Swaps in a minibinder against ribosomal protein uL18

The surface this binder covers on uL18, a protein of the bacterial large ribosomal subunit, consists mostly of beta strands and their adjoining loops. The strands display aromatic and aliphatic side chains among polar ones, while the loops are largely polar or charged.

Target sequence: MKHTKTEKRERRKMHIRKNLNGTSVKPRVFVFKSNKYFYAGVADDEKSIVLMSKMVHKKEEDIVKMAKTFASDLKKKKIEVAVFDRSGYRYHGLIAAFADELRNNGIKI

Starting minibinder, 84 residues: GEGEEGFVEREFVDKNGRRRLAVMPRKPIGRIAPAPVVNLDAEEPEQVFVALPYDPSLSAEEILDRLIRAYLENPEAVEAYLNQ

Backbone model:
């Protein structure tokens, strides 16, 4: 994930303890997956709330279809820029398919 | 590896006899950790979405176990926390 030096990793660990990764202006879009399902949501870490969430079967076609409605719902909430939180997953496969589809639908992440 | 799975989950049975699956990311990085509770007996994907204050002193397993206990005791209070 990150940068090159051990010192930067230690500083990153300390910042994680503050748990401030999204704001009301630029909220956090998070994704993760389980055995059967793919989950996505939007968190406002300043207010400690989740603004929206979706769950679909862990199939690429379902994830891409959901990402389109997810982007539309974000725009309805006037959210066009977000911090993307891949929950420790690598940027490939289903995670990339979701993120790429958000970008294709006008969400800047 | 375990640290690379990215999630923890626990299956349980609710008061209505439905099978539920509580799921959360293993390493949440915001102030709140999402923890959906999925209805495994539903024909279509169905969940009650829950988000918890993230306590870094607890493991994901401990947080999820506490959520399940709270859900079994008062599911309406836990579900009312969900904001869509």
């Amino acid at each position: 994930m990150k940068h090159t030096k051990t010192e930067k990793r230690e500083r990153r660990k300390m910042h994680i303890r503050k748990n401030l990764n999204g704001t009301s202006v630029k909220p956090r879009v998070f994704v993760f997956k389980s055995n059967k399902y793919f989950y996505a949501g939007v968190a406002d870490d300043e207010k400690s709330i989740v603004l929206m969430s979706k769950m679909v079967h862990k199939k690429e076609e379902d994830i891409v279809k959901m990402a389109k409605t997810f982007a539309s719902d974000l725009k309805k909430k006037k959210i066009e820029v977000a911090v993307f939180d891949r929950s420790g997953y690598r940027y490939h496969g289903l995670i990339a398919a979701f993120a790429d589809e958000l970008r294709n639908n006008g969400i800047k992440i | 590896g375990e640290g690379e799975e990215g999630f923890v989950e626990r299956e349980f049975v609710d008061k209505n006899g439905r099978r539920r699956l509580a799921v959360m990311p293993r390493k949440p990085i915001g102030r709140i950790a999402p923890a959906p509770v999925v209805n495994l007996d539903a024909e279509e994907p169905e969940q009650v979405f829950v988000a918890l204050p993230y306590d870094p002193s607890l493991s994901a397993e401990e947080i999820l176990d506490r959520l399940i206990r709270a859900y079994l005791e008062n599911p309406e209070a836990v579900e009312a926390y969900l904001n869509q």

The structures and binding effects described here may be plausible, but all are computed and none measured. Each mutant is made from, and compared with, the best design so far, called the parent sequence.

The first mutant is Phe7→Glu/Val38→Leu. Binder Phe7 lies against target Lys33, Ser34 and Asn35, and Val38 against target Tyr39 and Met55. Predicted affinity falls sharply. No reliable bound arrangement emerges, and this pair alone cannot show which swap is responsible.

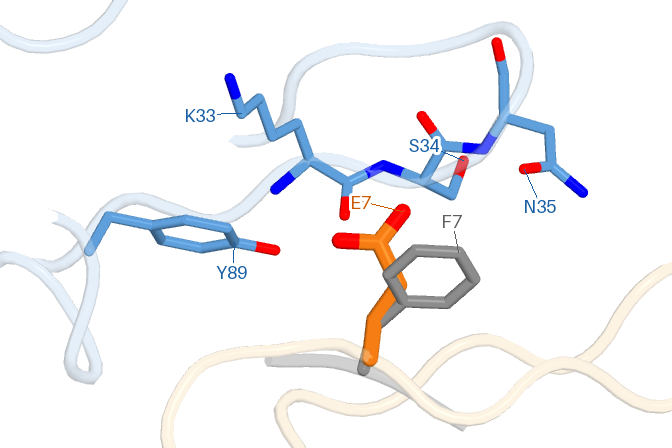
Phe7→Glu overlaid on the parent's pose near target Lys33, Ser34 and Asn35, with the old side chain gray, the new one orange and target residues blue. Each close-up shows one of several predicted models, with close polar atoms joined by dashes; some don't hold up in repeat predictions, and the text doesn't count them.

Gly6→Glu/Phe7→Glu pairs the same swap at position 7 with one at a loop glycine that grazes target Tyr89. This is a much poorer predicted binder, with no dependable placement. The shared loss of Phe7 is a possible cause.

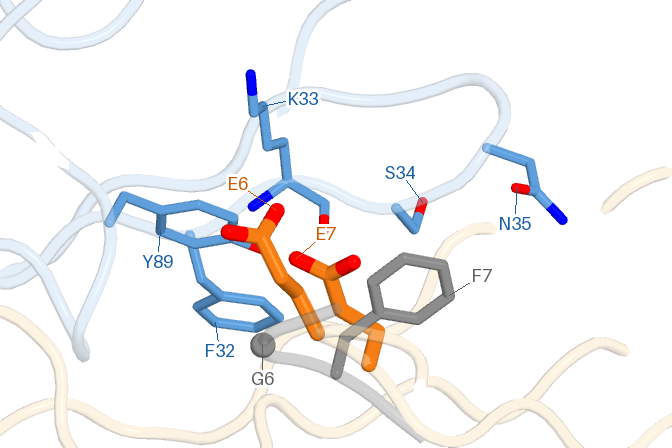
Gly6→Glu/Phe7→Glu overlaid on the parent's pose near target Lys33, Asn35 and Tyr89.

Pro36→Phe alters a residue in the binder's third strand that rests on target Phe32 and Tyr39. Predicted affinity is essentially unchanged. The ring keeps both partners and reaches Ser53, but the binder shifts and loses backbone hydrogen bonds to target Arg28 and Asp45, which may offset the gain. The swap is not kept.

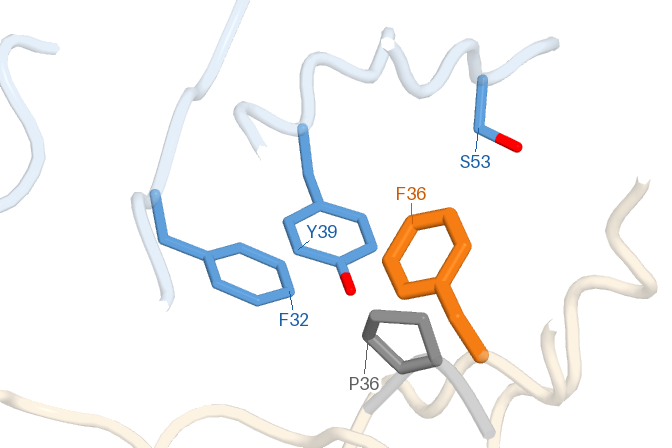
Pro36→Phe with target Phe32, Tyr39 and Ser53.

Gly30→Val/Val38→Gln replaces a loop glycine that brushes target Asn19, Asn21, Arg28 and Asp45, and the valine beside target Tyr39 and Met55. Predicted affinity falls steeply, and the binder's position becomes uncertain. Either a branched residue in the loop or an amide on a nonpolar patch could be at fault.

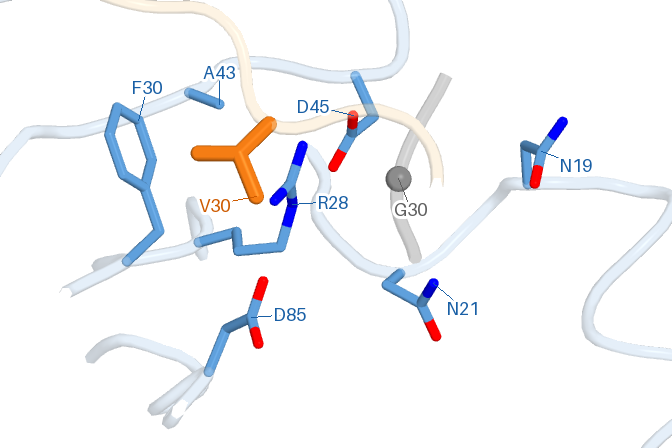
Gly30→Val overlaid on the parent's pose near target Asn19, Asn21, Arg28 and Asp45.

Arg31→His changes the next loop residue, which touches target Leu20 and Asp45 and hydrogen-bonds through its backbone to Asn19 and Asp45. The mutant is a poorer predicted binder. Its contacts cannot be read reliably, but a short ring may be unable to follow the surface as arginine does.

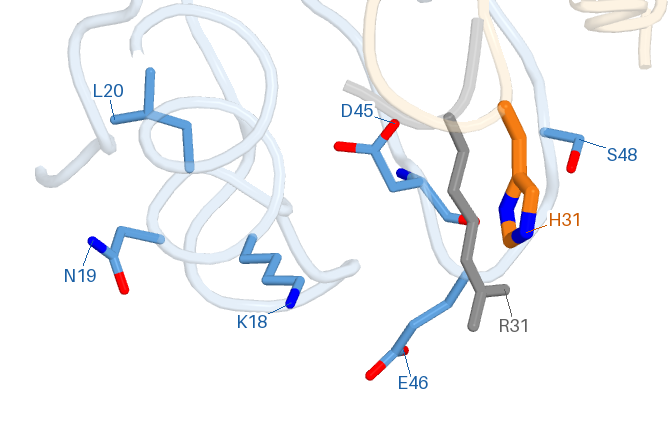
Arg31→His with target Asn19, Leu20 and Asp45.

In Pro25→Leu, the second strand gives up a proline that sits against target Phe32. A large fall in predicted affinity follows, with no well-defined complex. Proline's compact ring may suit the aromatic surface, or its rigidity may steady the following loop.

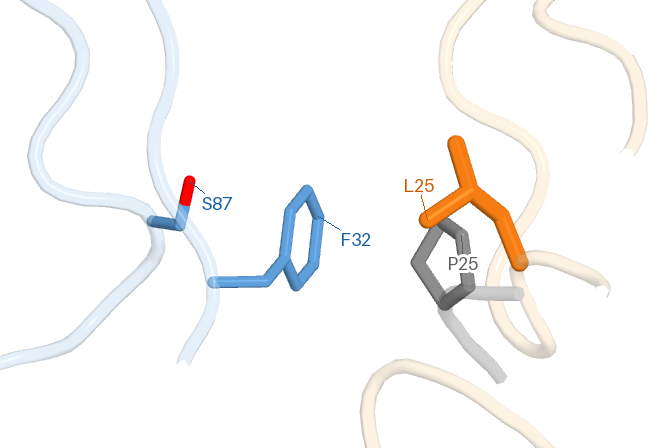
Pro25→Leu with target Phe32 and Ser87.

Pro45→Ile replaces a loop proline in contact with target Tyr37 and His57. Predicted affinity falls, and the binding mode is unclear. Since isoleucine is also nonpolar, proline's shape or backbone restraint probably matters.

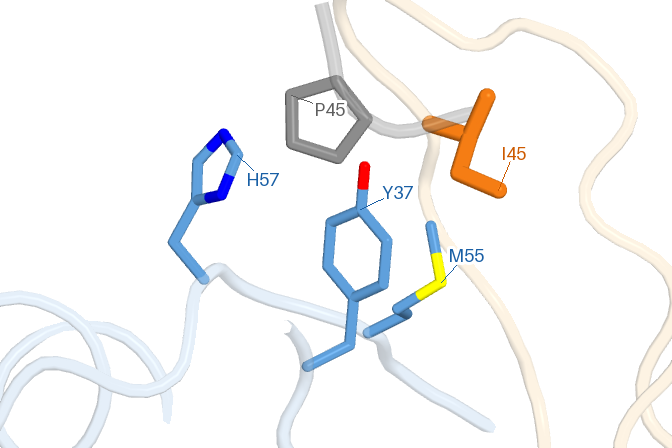
Pro45→Ile overlaid on the parent's pose near target Tyr37, Met55 and His57.

Gly30→Asn changes only the glycine that skims target Asn19, Asn21, Arg28 and Asp45. The result is a far poorer predicted binder that cannot be placed with confidence. Even a polar side chain fares badly among these polar neighbors, suggesting that the loop depends on glycine's small size or backbone freedom.

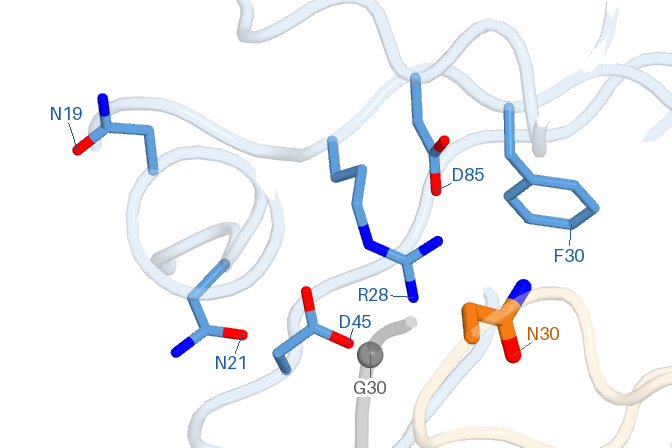
Gly30→Asn with target Asn19, Asn21, Arg28 and Asp45.

Phe7→Glu now appears alone, removing the ring beside target Lys33, Ser34 and Asn35. Predicted affinity falls sharply, leaving no trustworthy complex. This swap is enough to account for both earlier mutants containing it, though their other swaps need not be harmless. A carboxylate is probably a poor substitute for nonpolar contact here, despite the nearby lysine.

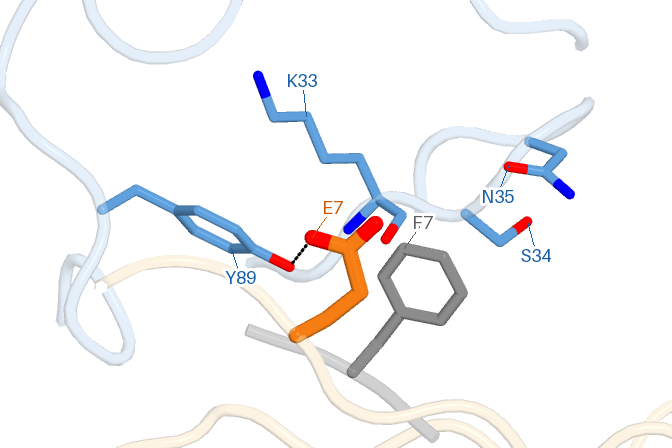
Phe7→Glu with target Lys33, Ser34, Asn35 and Tyr89.

Gln47→Tyr changes a fourth-strand residue that leans on target Met55. Predicted affinity rises. Tyrosine lies along target Lys54 and Met55 and hydrogen-bonds to the Ser53 side chain and the backbone of Ser53 and Lys54. The likely advantage is a broad, rigid ring that also delivers a hydroxyl to the target strand. Elsewhere, binder Glu9 engages target Asn35 more fully, while binder Val23 leaves Phe32. This mutant becomes the parent sequence.

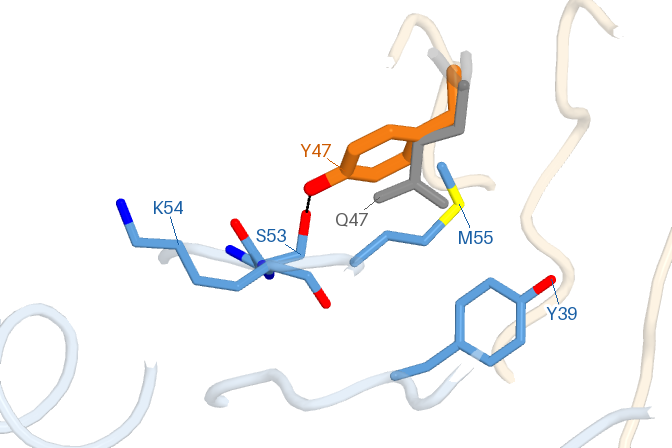
Gln47→Tyr with target Ser53, Lys54 and Met55.

Glu9→Arg/Gly30→Leu replaces a first-strand glutamate hydrogen-bonded to target Ser34 and Asn35, and the glycine now lightly touching target Leu20 and Arg28. It is a much poorer predicted binder, of uncertain placement. Losing glycine could suffice, as the asparagine mutant suggests, so the effect of the charge reversal is unknown.

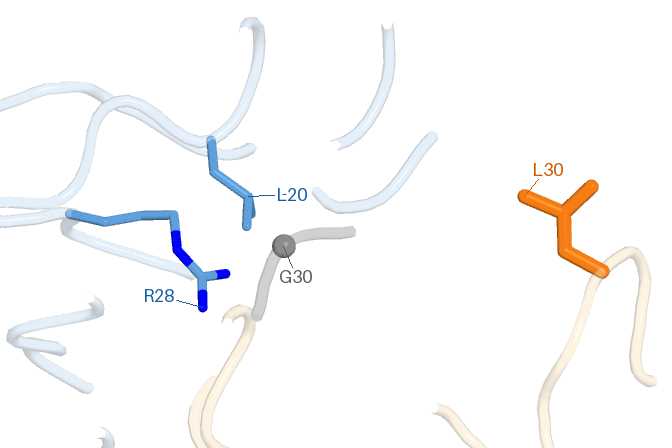
Gly30→Leu overlaid on the parent's pose near target Leu20 and Arg28.

Pro36→Phe/Tyr54→Arg combines the earlier swap over target Phe32 and Tyr39 with one at a loop tyrosine that has no consistent target contact. Predicted affinity rises greatly. Binder Phe36 now spans target Phe30, Phe32, Tyr39, Ser53 and Met55, whereas Arg54 only grazes target Asn19. Fuller coverage of the nonpolar patch is an attractive explanation, but Phe36 made no difference in the starting design. It may need Tyr47 nearby, or Arg54 may contribute in a way the contacts do not show. Both swaps join Tyr47 in the parent sequence.

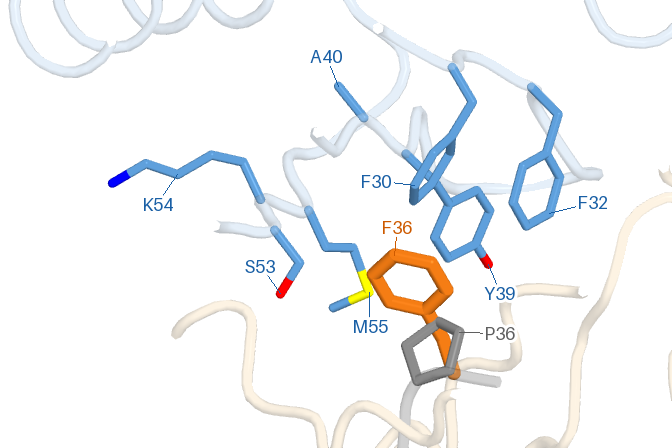
Pro36→Phe with target Phe30, Phe32, Tyr39, Ser53 and Met55.

Next is Phe7→Leu/Gly30→Lys. In this parent, Phe7 touches target Ser34, and Gly30 skims the area around target Leu20, Arg28 and Asp45. Predicted affinity falls a long way. Leucine meets target Phe32 and Ser34, and lysine lies against Leu20, Arg28 and Asp45, yet binder Glu9 and Arg31 lose their hydrogen bonds to target Asn35 and Asp45. A disturbed glycine loop would fit the earlier results, although leucine may share the blame.

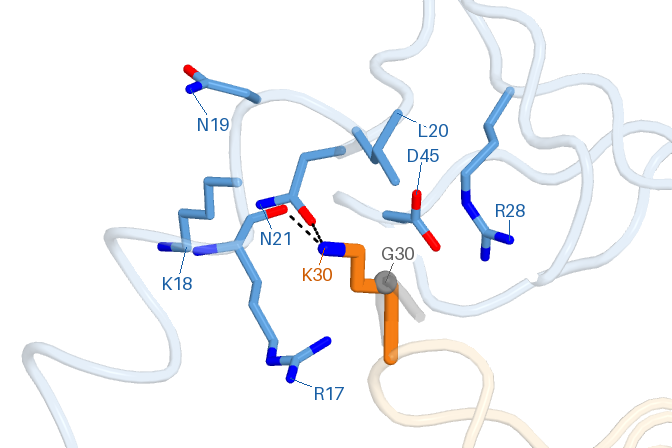
Gly30→Lys with target Leu20, Arg28 and Asp45.

Tyr47→Glu/Arg54→Tyr replaces the ring along target Ser53, Lys54 and Met55 and reverts the arginine near target Asn19. The mutant is a far poorer predicted binder. Glu47 retains only Met55, Tyr54 finds no regular partner, and the binder shifts, gaining a salt bridge from its Lys27 to target Asp85 while its Ile29 loses Arg28 and Asp85. The lost Tyr47 interactions offer the simplest explanation, but the reversion may also count.

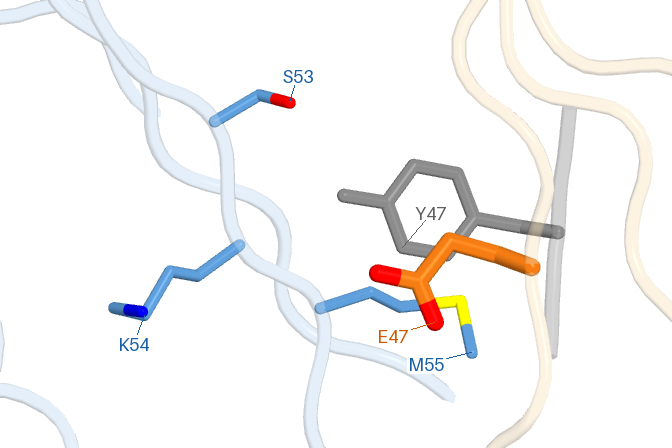
Tyr47→Glu with target Ser53, Lys54 and Met55.

Phe7→Val/Glu9→Tyr changes the first-strand residues that touch target Ser34 and hydrogen-bond to Asn35, respectively. Predicted affinity holds about level, and the parent sequence stays. Valine contacts target Phe32, tyrosine makes no lasting contact, and the backbone of binder Gly30 gains a hydrogen bond to target Asn21. Apparently neither the ring at position 7 nor the Glu9 hydrogen bond is indispensable in this setting.

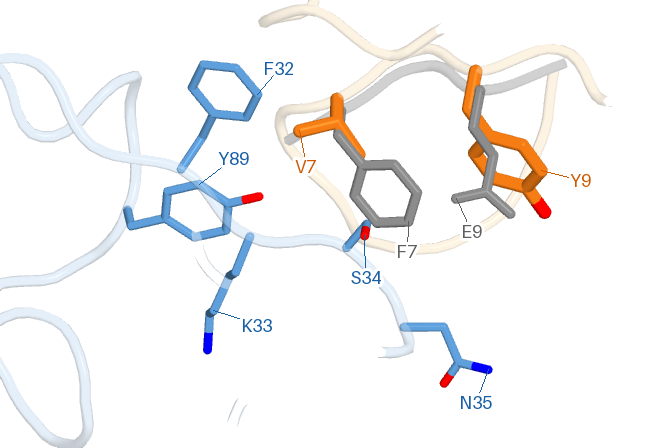
Phe7→Val/Glu9→Tyr with target Phe32, Ser34 and Asn35.

Phe7→Asp/Val38→Phe replaces the ring beside target Ser34 and the valine now against target Tyr37 and Met55. Predicted affinity falls heavily, and no convincing complex forms. Aspartate echoes the unfavorable glutamate at position 7, though extra bulk at 38 could also interfere.

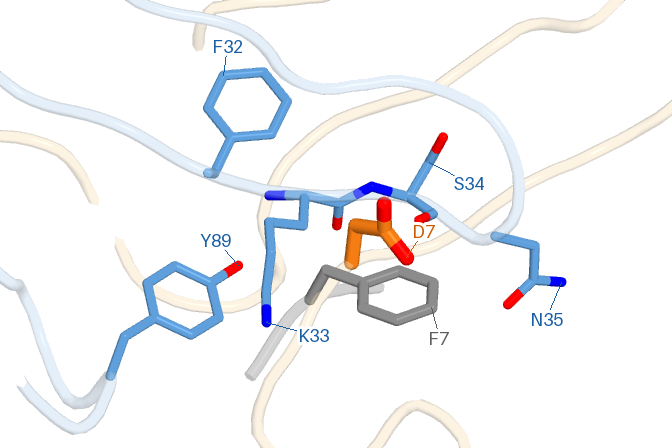
Phe7→Asp with target Phe32, Lys33, Ser34 and Asn35.

Tyr47→Pro/Phe49→Leu exchanges two fourth-strand aromatics, the first hydrogen-bonded to target Ser53 and the second resting on target Phe30, Val50 and Ser53. A much poorer predicted binder results. Proline keeps only Met55, leucine no longer reaches Phe30, and binder Phe36 loses Met55. The smaller side chains probably cover less of the surface, and proline may distort the strand, but their effects cannot be separated.

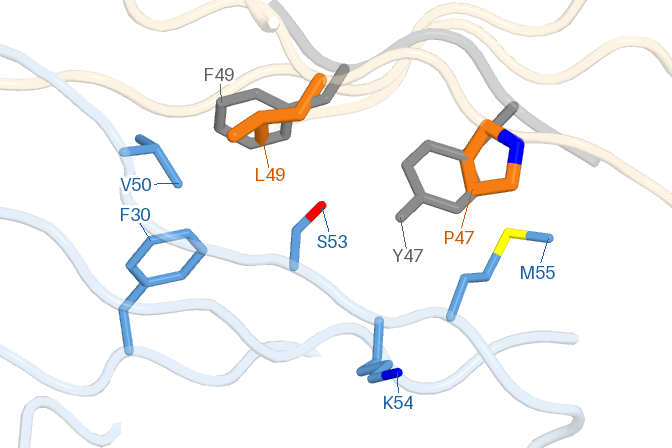
Tyr47→Pro/Phe49→Leu with target Phe30, Val50, Ser53 and Met55.

Ile29→Tyr/Tyr47→Leu replaces the same tyrosine and a loop isoleucine that touches target Asn21, Arg28 and Asp85, with a backbone hydrogen bond to Arg28. Predicted affinity falls sharply. Tyr29 lies instead against target Lys18, Leu20, Asp85 and Ser87, while Leu47 still touches target Ser53, Lys54 and Met55 but makes no hydrogen bonds. Lost polar anchoring at either site could explain the fall.

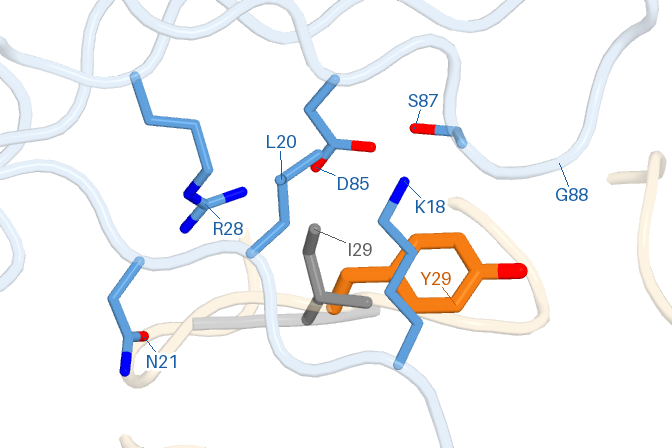
Ile29→Tyr with target Lys18, Leu20, Arg28, Asp85 and Ser87.

The best design overall carries Pro36→Phe/Gln47→Tyr/Tyr54→Arg. It is a far better predicted binder than the starting design, and its interface is modelled with confidence.

Final sequence: GEGEEGFVEREFVDKNGRRRLAVMPRKPIGRIAPAFVVNLDAEEPEYVFVALPRDPSLSAEEILDRLIRAYLENPEAVEAYLNQ

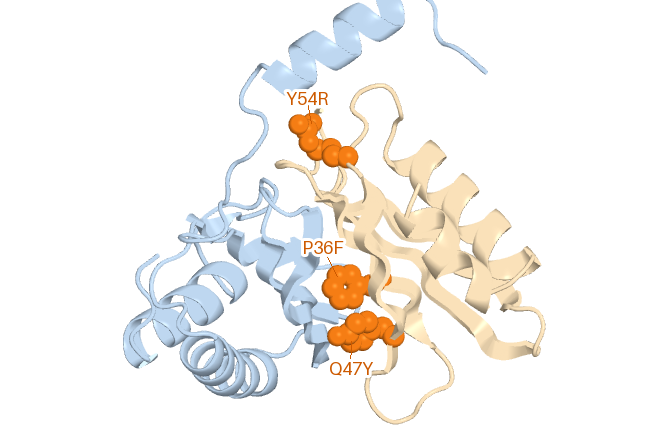
The whole final complex, with the target pale blue, the binder pale orange and the side chains that differ from the start as orange spheres.

The predictions favor a binder that covers the target's Phe30, Phe32, Tyr39, Val50 and Met55 with nonpolar side chains. In the best design, Phe36 and Phe49 do much of this, supported by Val23, Pro25, Ile32, Pro34 and Val38. At binder position 47 they favor tyrosine, which combines ring contact with hydrogen bonds to target Ser53 and is the only swap to raise predicted affinity by itself. Phe36 is favored in the company of Tyr47 and Arg54, so the three are best kept together.

Around this center, the predictions favor proline at binder positions 25 and 45, glycine at 30 and arginine at 31, with the backbone from Ile29 to Ile32 hydrogen-bonded to target Arg28 and Asp45. Binder position 7 appears to suit a nonpolar residue, though not necessarily an aromatic one. They argue against an acidic residue there, against adding a side chain at 30, and against replacing either of those prolines. On the evidence of paired swaps only, they also argue against giving up the aromatics at 47 and 49.